The target is an integral membrane protein from Pseudomonas, and the sequence shown may be one domain of it.

Target sequence: MPLSVVAPAGAQTLLCSVEIQADAPWCPTAVMLTAGQRYFFRASGHWRDWNELHDVNGAAVPKLAPFKRLIRCKAADAEWFTLIGAIDKDRQSYFAIGDGSRWPAGWVAPASGQLRCFANDVRLLYCNNHGAITLQVWS

Starting binder sequence: VHDLRDADDGAEELDEDQEDEAEIRAVMSELGFSSSAIEMLLDIILRAHNNARNRSSRSNSSSDDKESARLLLKLLAAARQQ

Here is the predicted structure of the unmutated complex.
């Protein structure tokens, strides 16, 4: 989905527009989340694990099905290479972002901290990843 | 305008590596892989991972090393889905 300059419904301010690198296990953003605050996301682009291209929503990878348990975010709505957000480096804070459309009324931050992002992959395999996607965060 | 690096990632990454390695061992063991297969996979994965992190004291960004880990994982997964 192309990124818009018009705020999502319910949002007022673009907080950042940032590239999230596929090979970064904890890609930082300039967004400092405040617990209880509502945020909106838009993301677009494609990234890959060398030869298999994924959009920001990710996808099942049948060839890796037995190893799906190793991907970092194990939420039911997260797949291989889904764009994932985290608060600081808290492994219990992961949430699926994708292209942002799963959060149409916004996402309420459960804690304060720095928003970091990553492609949902096995952490030790990130060196094999290529490309970046663009993420906008609004409030 | 400035690109600020995260200041303190080094020591925590080593601890994360150990935890992720243990998880890989556990999953592969539950799937029935032999200890030698597990150690071979981990050796390839960790070699590629550590080379990427060491700021390439040699310009070793060989696609073969990086591809080998992912390819081996795909091959082992296919073998288990028989």
């Amino acid at each position: 989905m192309p990124l818009s300059v018009v705020a999502p419904a319910g949002a007022q301010t673009l907080l950042c527009s940032v590239e999230i690198q596929a090979d970064a296990p904890w890609c930082p953003t300039a967004v400092m989340l405040t617990a209880g605050q509502r945020y909106f996301f838009r993301a677009s682009g494609h990234w890959r694990d060398w030869n298999e291209l994924h959009d920001v929503n990710g996808a099942a990878v049948p060839k890796l099905a037995p190893f799906k348990r190793l991907i970092r975010c194990k939420a039911a709505d997260a797949e291989w290479f889904t764009l994932i957000g985290a608060i600081d480096k808290d492994r219990q804070s992961y949430f699926a972002i994708g292209d942002g459309s799963r959060w149409p009324a916004g996402w309420v931050a459960p804690a304060s901290g720095q928003l970091r992002c990553f492609a949902n992959d096995v952490r030790l395999l990130y060196c094999n990843n290529h490309g970046a996607i663009t993420l906008q965060v609004w409030s | 305008v400035h690109d600020l690096r995260d200041a303190d990632d080094g020591a925590e990454e080593l601890d994360e590596d150990q935890e992720d390695e243990a998880e890989i061992r556990a999953v592969m063991s539950e799937l029935g892989f032999s200890s030698s297969a597990i150690e071979m996979l981990l050796d390839i994965i960790l070699r590629a991972h550590n080379n990427a992190r060491n700021r390439s004291s040699r310009s070793n960004s060989s696609s073969d090393d990086k591809e080998s880990a992912r390819l081996l994982l795909k091959l082992l997964a296919a073998a288990r889905q028989q």

All structures and binding effects described here are computed, not measured.

## Trial 1: E23R and H49R

According to the model, E23R with H49R likely has little effect on binding, and the starting design remains the baseline. In binder helix 1, R23 still packs against target L70 but gives up the salt bridge to target K74 and lies near target R91. In helix 2, R49 keeps the contact with target L124 while approaching target R123. Both arginines thus face like charges, a cost perhaps offset by a new salt bridge between binder R70 and target D49.

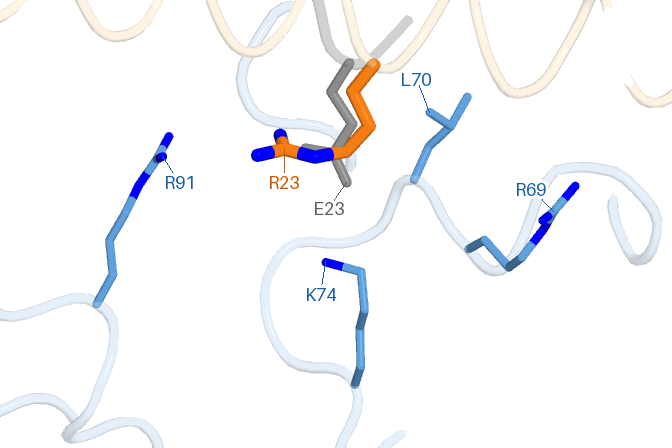
E23R beside target R69, L70, K74 and R91, with the old side chain gray, the new one orange and target residues blue. These views use one predicted model apiece and draw its polar contacts as dashes; a bond that most other predictions lack is treated as absent in the text.

## Trial 2: D6E and A48F

For D6E with A48F, the prediction is weaker binding than the baseline. Binder loop residue D6 rests on target P28, whereas E6 finds no stable partner. In helix 2, F48 packs against target C127, which alanine only grazes. Meanwhile, binder L73 and L76 lose contact with target L64 and F67, respectively. These losses may outweigh the added aromatic contact, and neither mutation is kept.

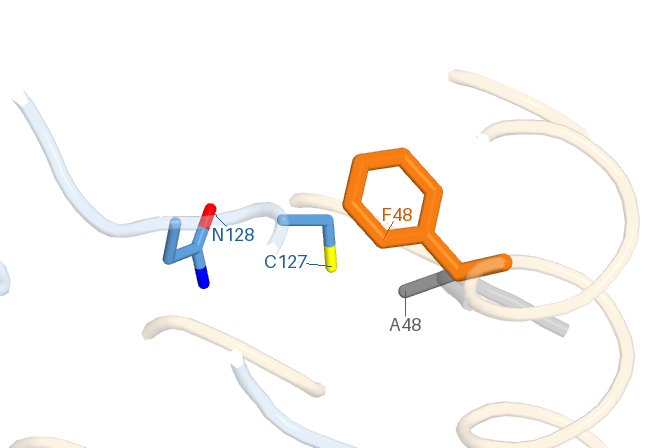
A48F with target C127 and N128.

## Trial 3: V27M

Predicted binding worsens with V27M, which is discarded. Valine in binder helix 1 touches target L70, and the longer methionine also reaches F67 and R69. The broader contact does not explain the decline, although a flexible side chain may cost more to hold in place than a compact, branched one.

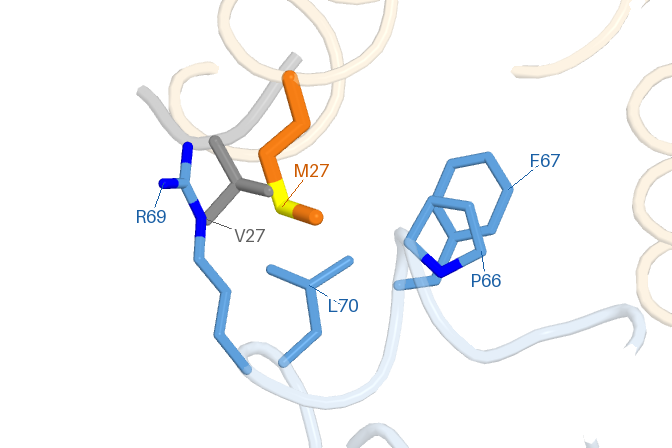
V27M with target P66, F67, R69 and L70.

## Trial 4: I45W, K66V and E67Q

The model suggests that I45W, K66V and E67Q together diminish binding. In binder helix 2, tryptophan extends the isoleucine's contact with target L124 and L125 to L70 and V122. In helix 3, V66 adds target N128 to the existing C127 contact, and Q67 stays on target W50. However, binder D20 loses its packing on target L124, and binder E23 its packing on target L70. The bulky indole may crowd helix 1, but its effect is not isolated. The baseline is unchanged.

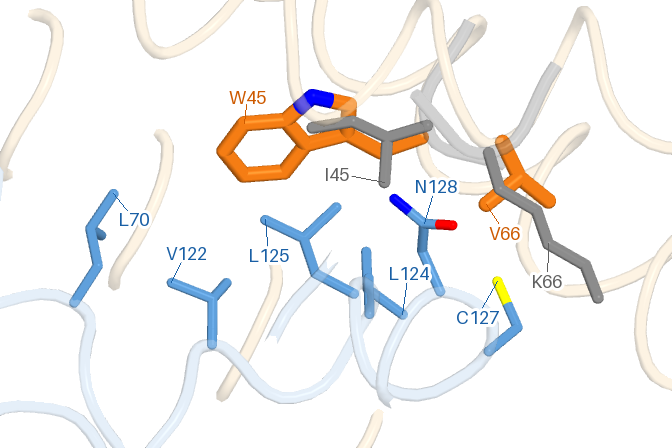
I45W and K66V with target L70, V122, L124, L125, C127 and N128.

## Trial 5: Q81L

For Q81L, computed binding is essentially unchanged from the baseline. Glutamine and leucine both pack against target P66 from the end of binder helix 3. Extra hydrophobicity seems to add little at this edge of the interface, and Q81 is retained.

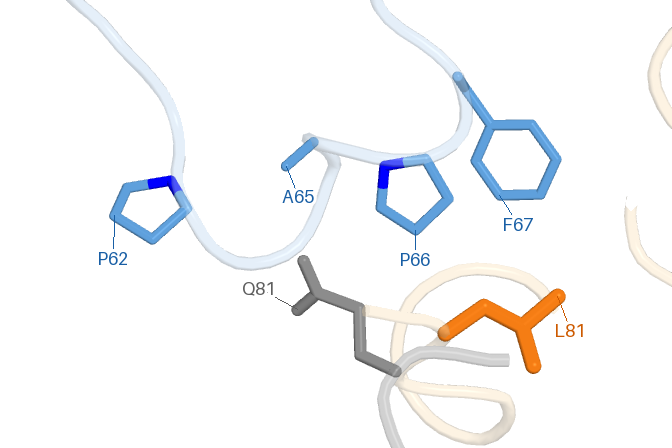
Q81L with target P62, A65, P66 and F67.

## Trial 6: V27H and R70A

Predicted binding worsens with V27H and R70A, and the model cannot place this binder reliably, so its new contacts are unknown. In the baseline, binder V27 packs against target L70. Binder R70, in helix 3, forms a salt bridge to target D121 and hydrogen bonds to N129 and the L125 backbone. Alanine cannot supply those polar interactions, and histidine is a more polar partner for leucine than valine is. Either change could be responsible, and both are dropped.

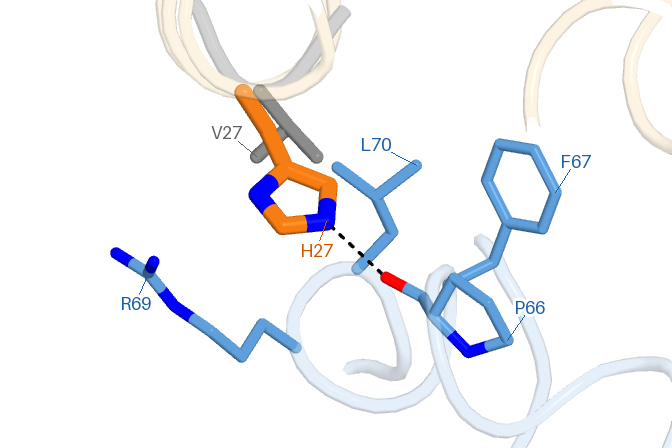
V27H with target P66, F67, R69 and L70.

## Trial 7: I24M and K66A

According to the model, I24M with K66A likely enhances binding, and this design becomes the baseline. In binder helix 1, M24 packs against target L70 as isoleucine does. In helix 3, A66 touches target N128, whereas lysine lies against C127. Binder E16 and E23 gain salt bridges to target R91 and R69, respectively, while binder V27, L73 and L76 lose some packing. A small residue at 66 may let the helices settle differently, but this mixed exchange does not clearly explain the gain.

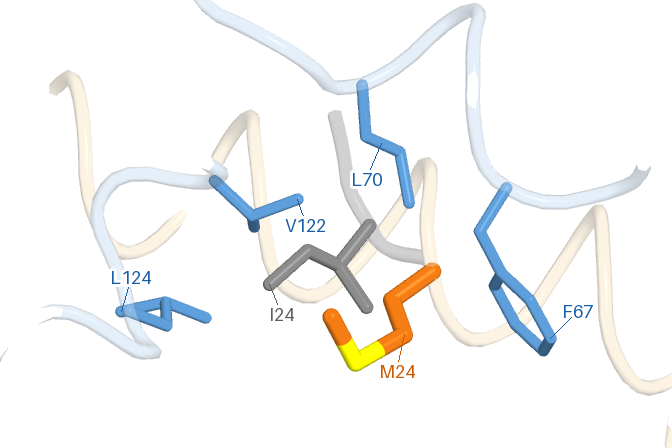
I24M with target F67, L70, V122 and L124.

## Trial 8: D20A, I45V and R70K

For D20A, I45V and R70K, the prediction is stronger binding than the baseline, and all three are carried forward. Binder A20, in helix 1, gives up a salt bridge to target R123 and packs against R123 and L124. Binder V45 preserves the contact with target L124 and L125. Binder K70 keeps the arginine's salt bridge to target D121 and hydrogen bond to the L125 backbone, and adds hydrogen bonds to N128 and N129. Removing a charge beside the target's leucine and extending the polar network may both help, but their contributions cannot be separated.

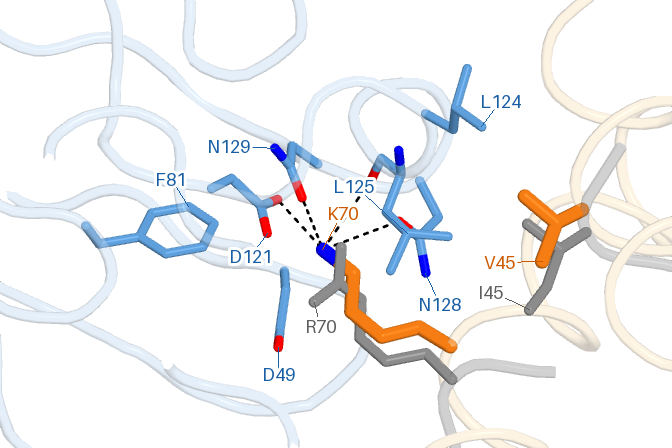
R70K and I45V with target D49, D121, L124, L125, N128 and N129.

## Trial 9: M24L and K74R

Predicted binding worsens with M24L and K74R, so neither is kept. Binder L24 touches target F67 as well as L70. In helix 3, R74 retains the lysine's contacts with target D49 and L64 and exchanges a hydrogen bond to N51 for a salt bridge to E52. The cost may lie elsewhere: binder E16, E23 and F33 lose their interactions with target W26, K74 and F67, respectively.

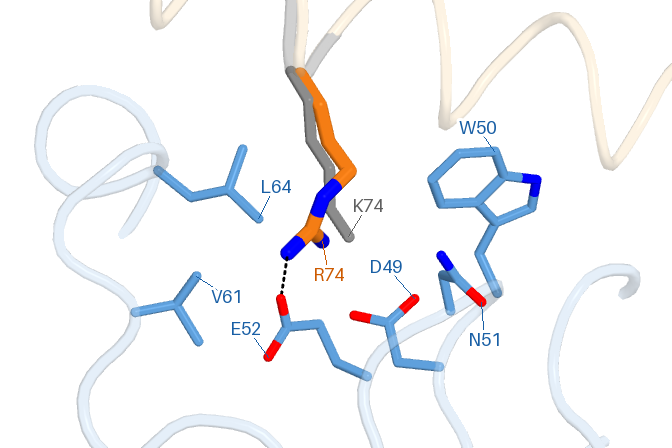
K74R with target D49, W50, N51, E52, V61 and L64.

## Trial 10: M28W, V45L and A66R

The model suggests that M28W, V45L and A66R together diminish binding greatly, and the baseline stands. In binder helix 1, W28 packs against target F67, which methionine only brushes. Binder L45 keeps target L124 but loses L125. Binder R66 trades packing on target C127 and N128 for a salt bridge to D23 and a hydrogen bond to the C127 backbone. Binder K70 also loses its hydrogen bond to the target L125 backbone, so the larger side chains may collectively disturb the fit against this loop.

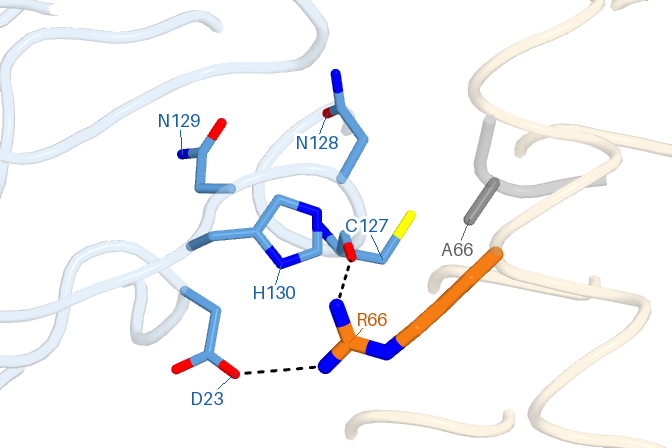
A66R with target D23, C127, N128, N129 and H130.

## Trial 11: K74Y

For K74Y, computed binding is improved relative to the baseline, and the mutation is adopted. The binder's lysine forms a salt bridge to target D49, hydrogen bonds to N51 and touches L64. Tyrosine gives up those polar interactions and packs against target W50, K63 and L64. An aromatic ring plausibly covers this surface better, while binder K70 takes over the salt bridge to target D49 at the expense of its bridge to D121. Further along helix 3, binder L76 and R80 gain contact with target F67 and P66, respectively.

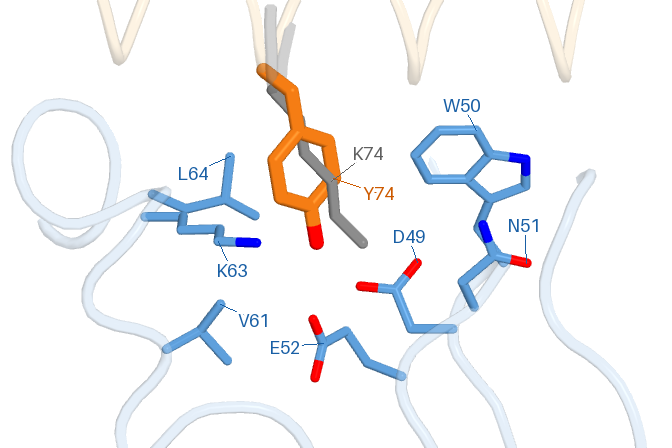
K74Y with target D49, W50, N51, E52, K63 and L64.

## Trial 12: N60G

Predicted binding holds with N60G, which is not adopted. Neither asparagine nor glycine at this position, early in binder helix 3, makes lasting contact with the target. The salt bridge from binder D9 to target K89 disappears with no evident penalty.

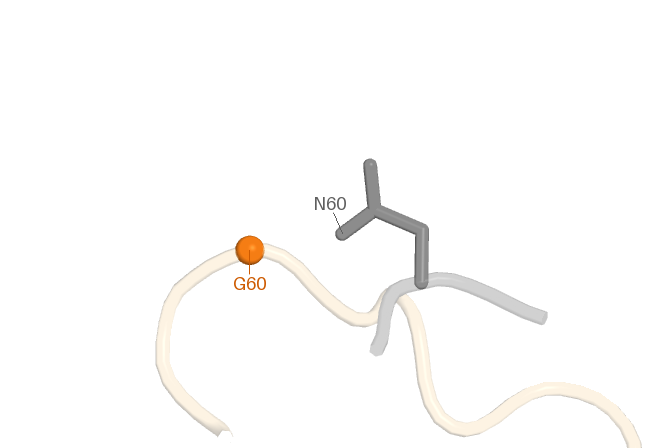
N60G, with the old binder overlaid on the new pose and no target residue near enough to draw.

## Trial 13: S59P, N60G and L73Q

According to the model, S59P, N60G and L73Q together likely weaken binding sharply, and all are discarded. Binder positions 59 and 60 have no persistent target contact before or after. In helix 3, L73 packs against target L64 and F67, but glutamine leaves both for W50. Binder K70 also loses its salt bridge to target D49. Loss of the hydrophobic contact is a plausible cause, though proline and glycine could also unsettle the helix.

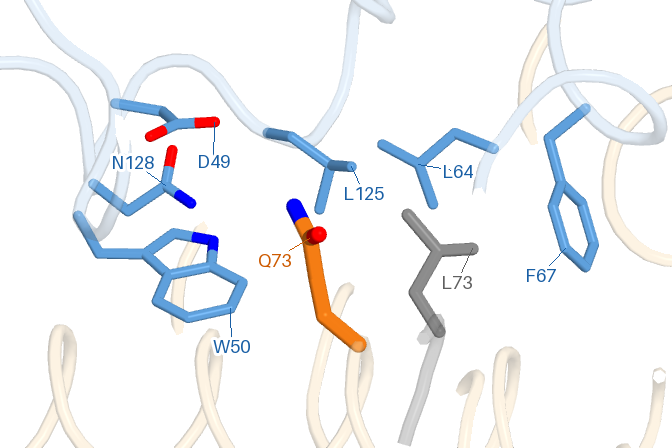
L73Q with target D49, W50, L64, F67, L125 and N128.

## Trial 14: L41F, N60G and L73Q

For L41F, N60G and L73Q, the prediction is much weaker binding than the baseline, which stays in place. Binder position 41, in helix 2, has no stable target partner as either residue, nor does position 60. Binder Q73 again moves from target L64 and F67 to W50. The binder shifts on the target, its Y74 loses target W50 and K63, and its K70 loses the salt bridge to target D49. The repeated pattern casts suspicion on L73Q without isolating it.

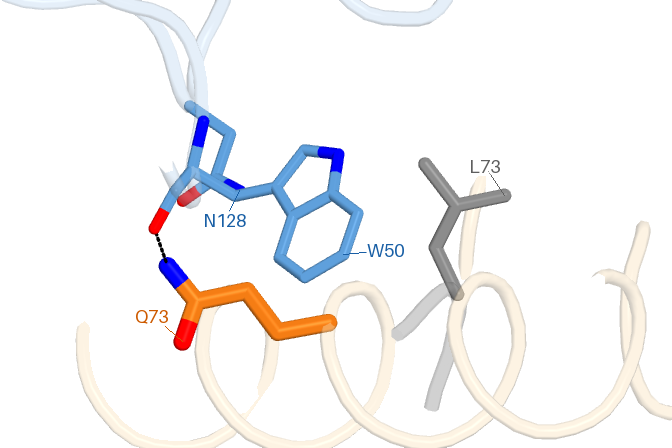
L73Q with target W50 and N128, the old binder overlaid on the new pose.

## Trial 15: L73Q

Predicted binding worsens markedly with L73Q alone, and leucine is retained. The glutamine makes no sustained target contact, and the binder changes position. Binder F33 loses target F67, and binder K70 again loses its salt bridge to target D49. This mutation is therefore sufficient for a large computed decline, probably because an amide holds the nonpolar surface of target L64 and F67 less reliably than leucine does.

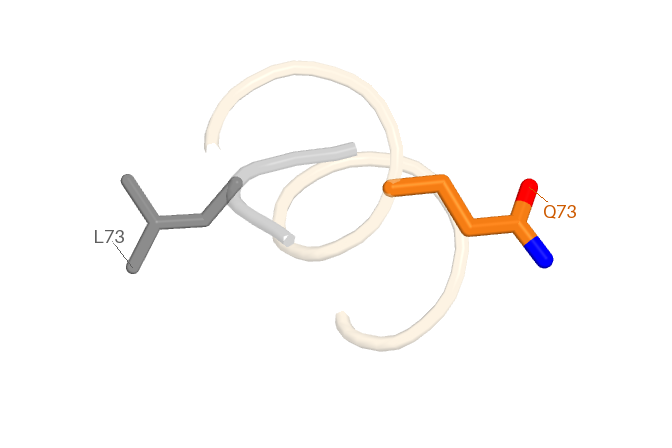
L73Q, with the old binder overlaid on the new pose and no target residue within drawing range.

## Trial 16: E21Y, V27Q and A66L

The model suggests that E21Y, V27Q and A66L together diminish binding severely, and none is kept. Binder position 21, in helix 1, only grazes target L124 with either residue. Binder Q27 adds packing on target F67 and R69 to the L70 contact, and hydrogen bonds to R69 and the P66 backbone. Binder L66 spreads from target N128 to L125 and C127. Salt bridges from binder D9 to target K89 and from binder K70 to target D49 are lost. The contacts do not readily explain so large a decline, although larger residues at 27 and 66 may strain the fit.

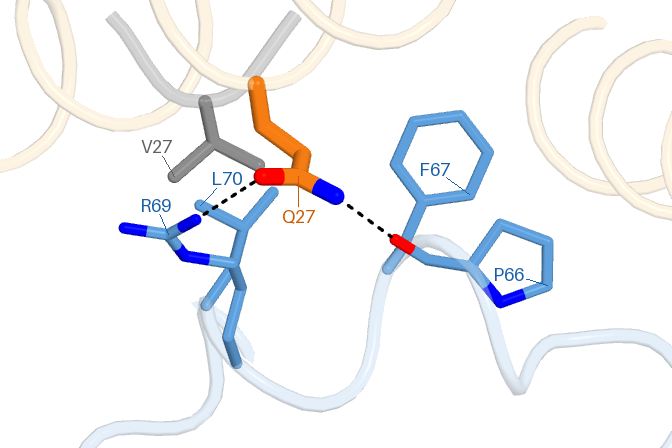
V27Q with target P66, F67, R69 and L70.

## Trial 17: L73Q and R80I

For L73Q with R80I, computed binding is about level with the baseline, which is retained. This time binder Q73 stays against target L64 and F67, and binder I80 packs on target P66 as arginine does. Binder M28 gains contact with target F67 while binder L31 loses it. R80I appears to compensate for L73Q, perhaps by holding the end of helix 3 in place, but it is not tested alone.

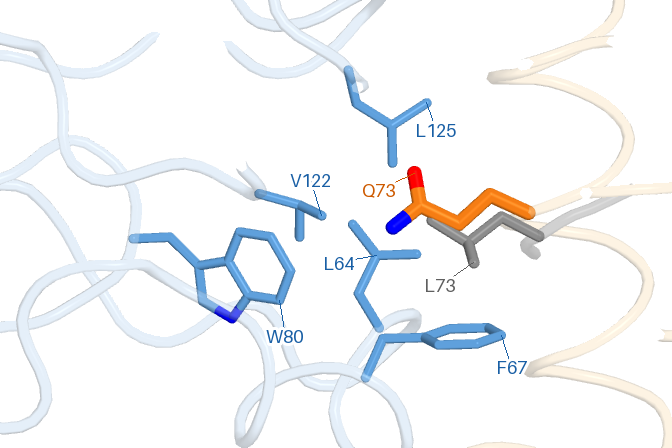
L73Q with target L64, F67, W80, V122 and L125.

## Trial 18: D9N

Predicted binding holds with D9N, and the mutation is not carried forward. Aspartate in binder helix 1 forms a salt bridge to target K89, which the neutral asparagine scarcely reaches. As in trial 12, this peripheral charge pair seems dispensable.

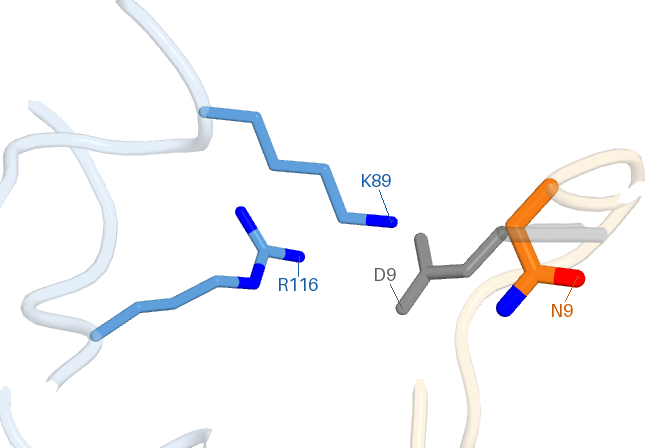
D9N with target K89 and R116.

## Final design

The best design is that of trial 11. It carries D20A, I24M, I45V, K66A, R70K and K74Y, has a confidently modelled interface, and is predicted to bind far better than the starting design.

Final binder sequence: VHDLRDADDGAEELDEDQEAEAEMRAVMSELGFSSSAIEMLLDIVLRAHNNARNRSSRSNSSSDDAESAKLLLYLLAAARQQ

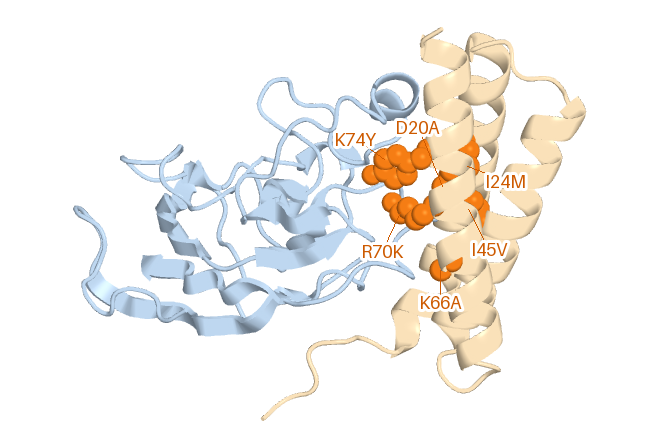
The final complex, with the target pale blue, the binder pale orange and side chains that differ from the start shown as orange spheres.

## Preferences of the target

The predictions favor nonpolar coverage of two target patches. On the first, formed by L64, P66, F67 and L70, the binder places M24, V27, L31, F33, L73, L76 and A77. Leucine is the safer residue at 73, since glutamine is tolerated only alongside R80I. An aromatic ring at binder position 74 extends this coverage to target W50 and K63, and is the only improvement traceable to a single mutation. On the second patch, target L124 and L125, the favored design uses modestly sized side chains, notably A20, V45 and L46.

Around these patches, the models favor a positive residue at binder position 70, within reach of target D49 or D121, and alanine at 66 beside target N128. Acidic residues along helix 1 (E16, D17, E19, E23 and E30) complement target R123, R91, K74 and R69, although individual salt bridges can be spared, as at binder position 9.

The predictions argue against replacing binder V27 with larger residues, adding bulk at 45 or 66, or removing the charge at 70, with the caveat that most of this evidence comes from combined mutations. Larger side chains that reach more of the target repeatedly accompany weaker predicted binding, so the models favor additions that leave the neighboring contacts intact.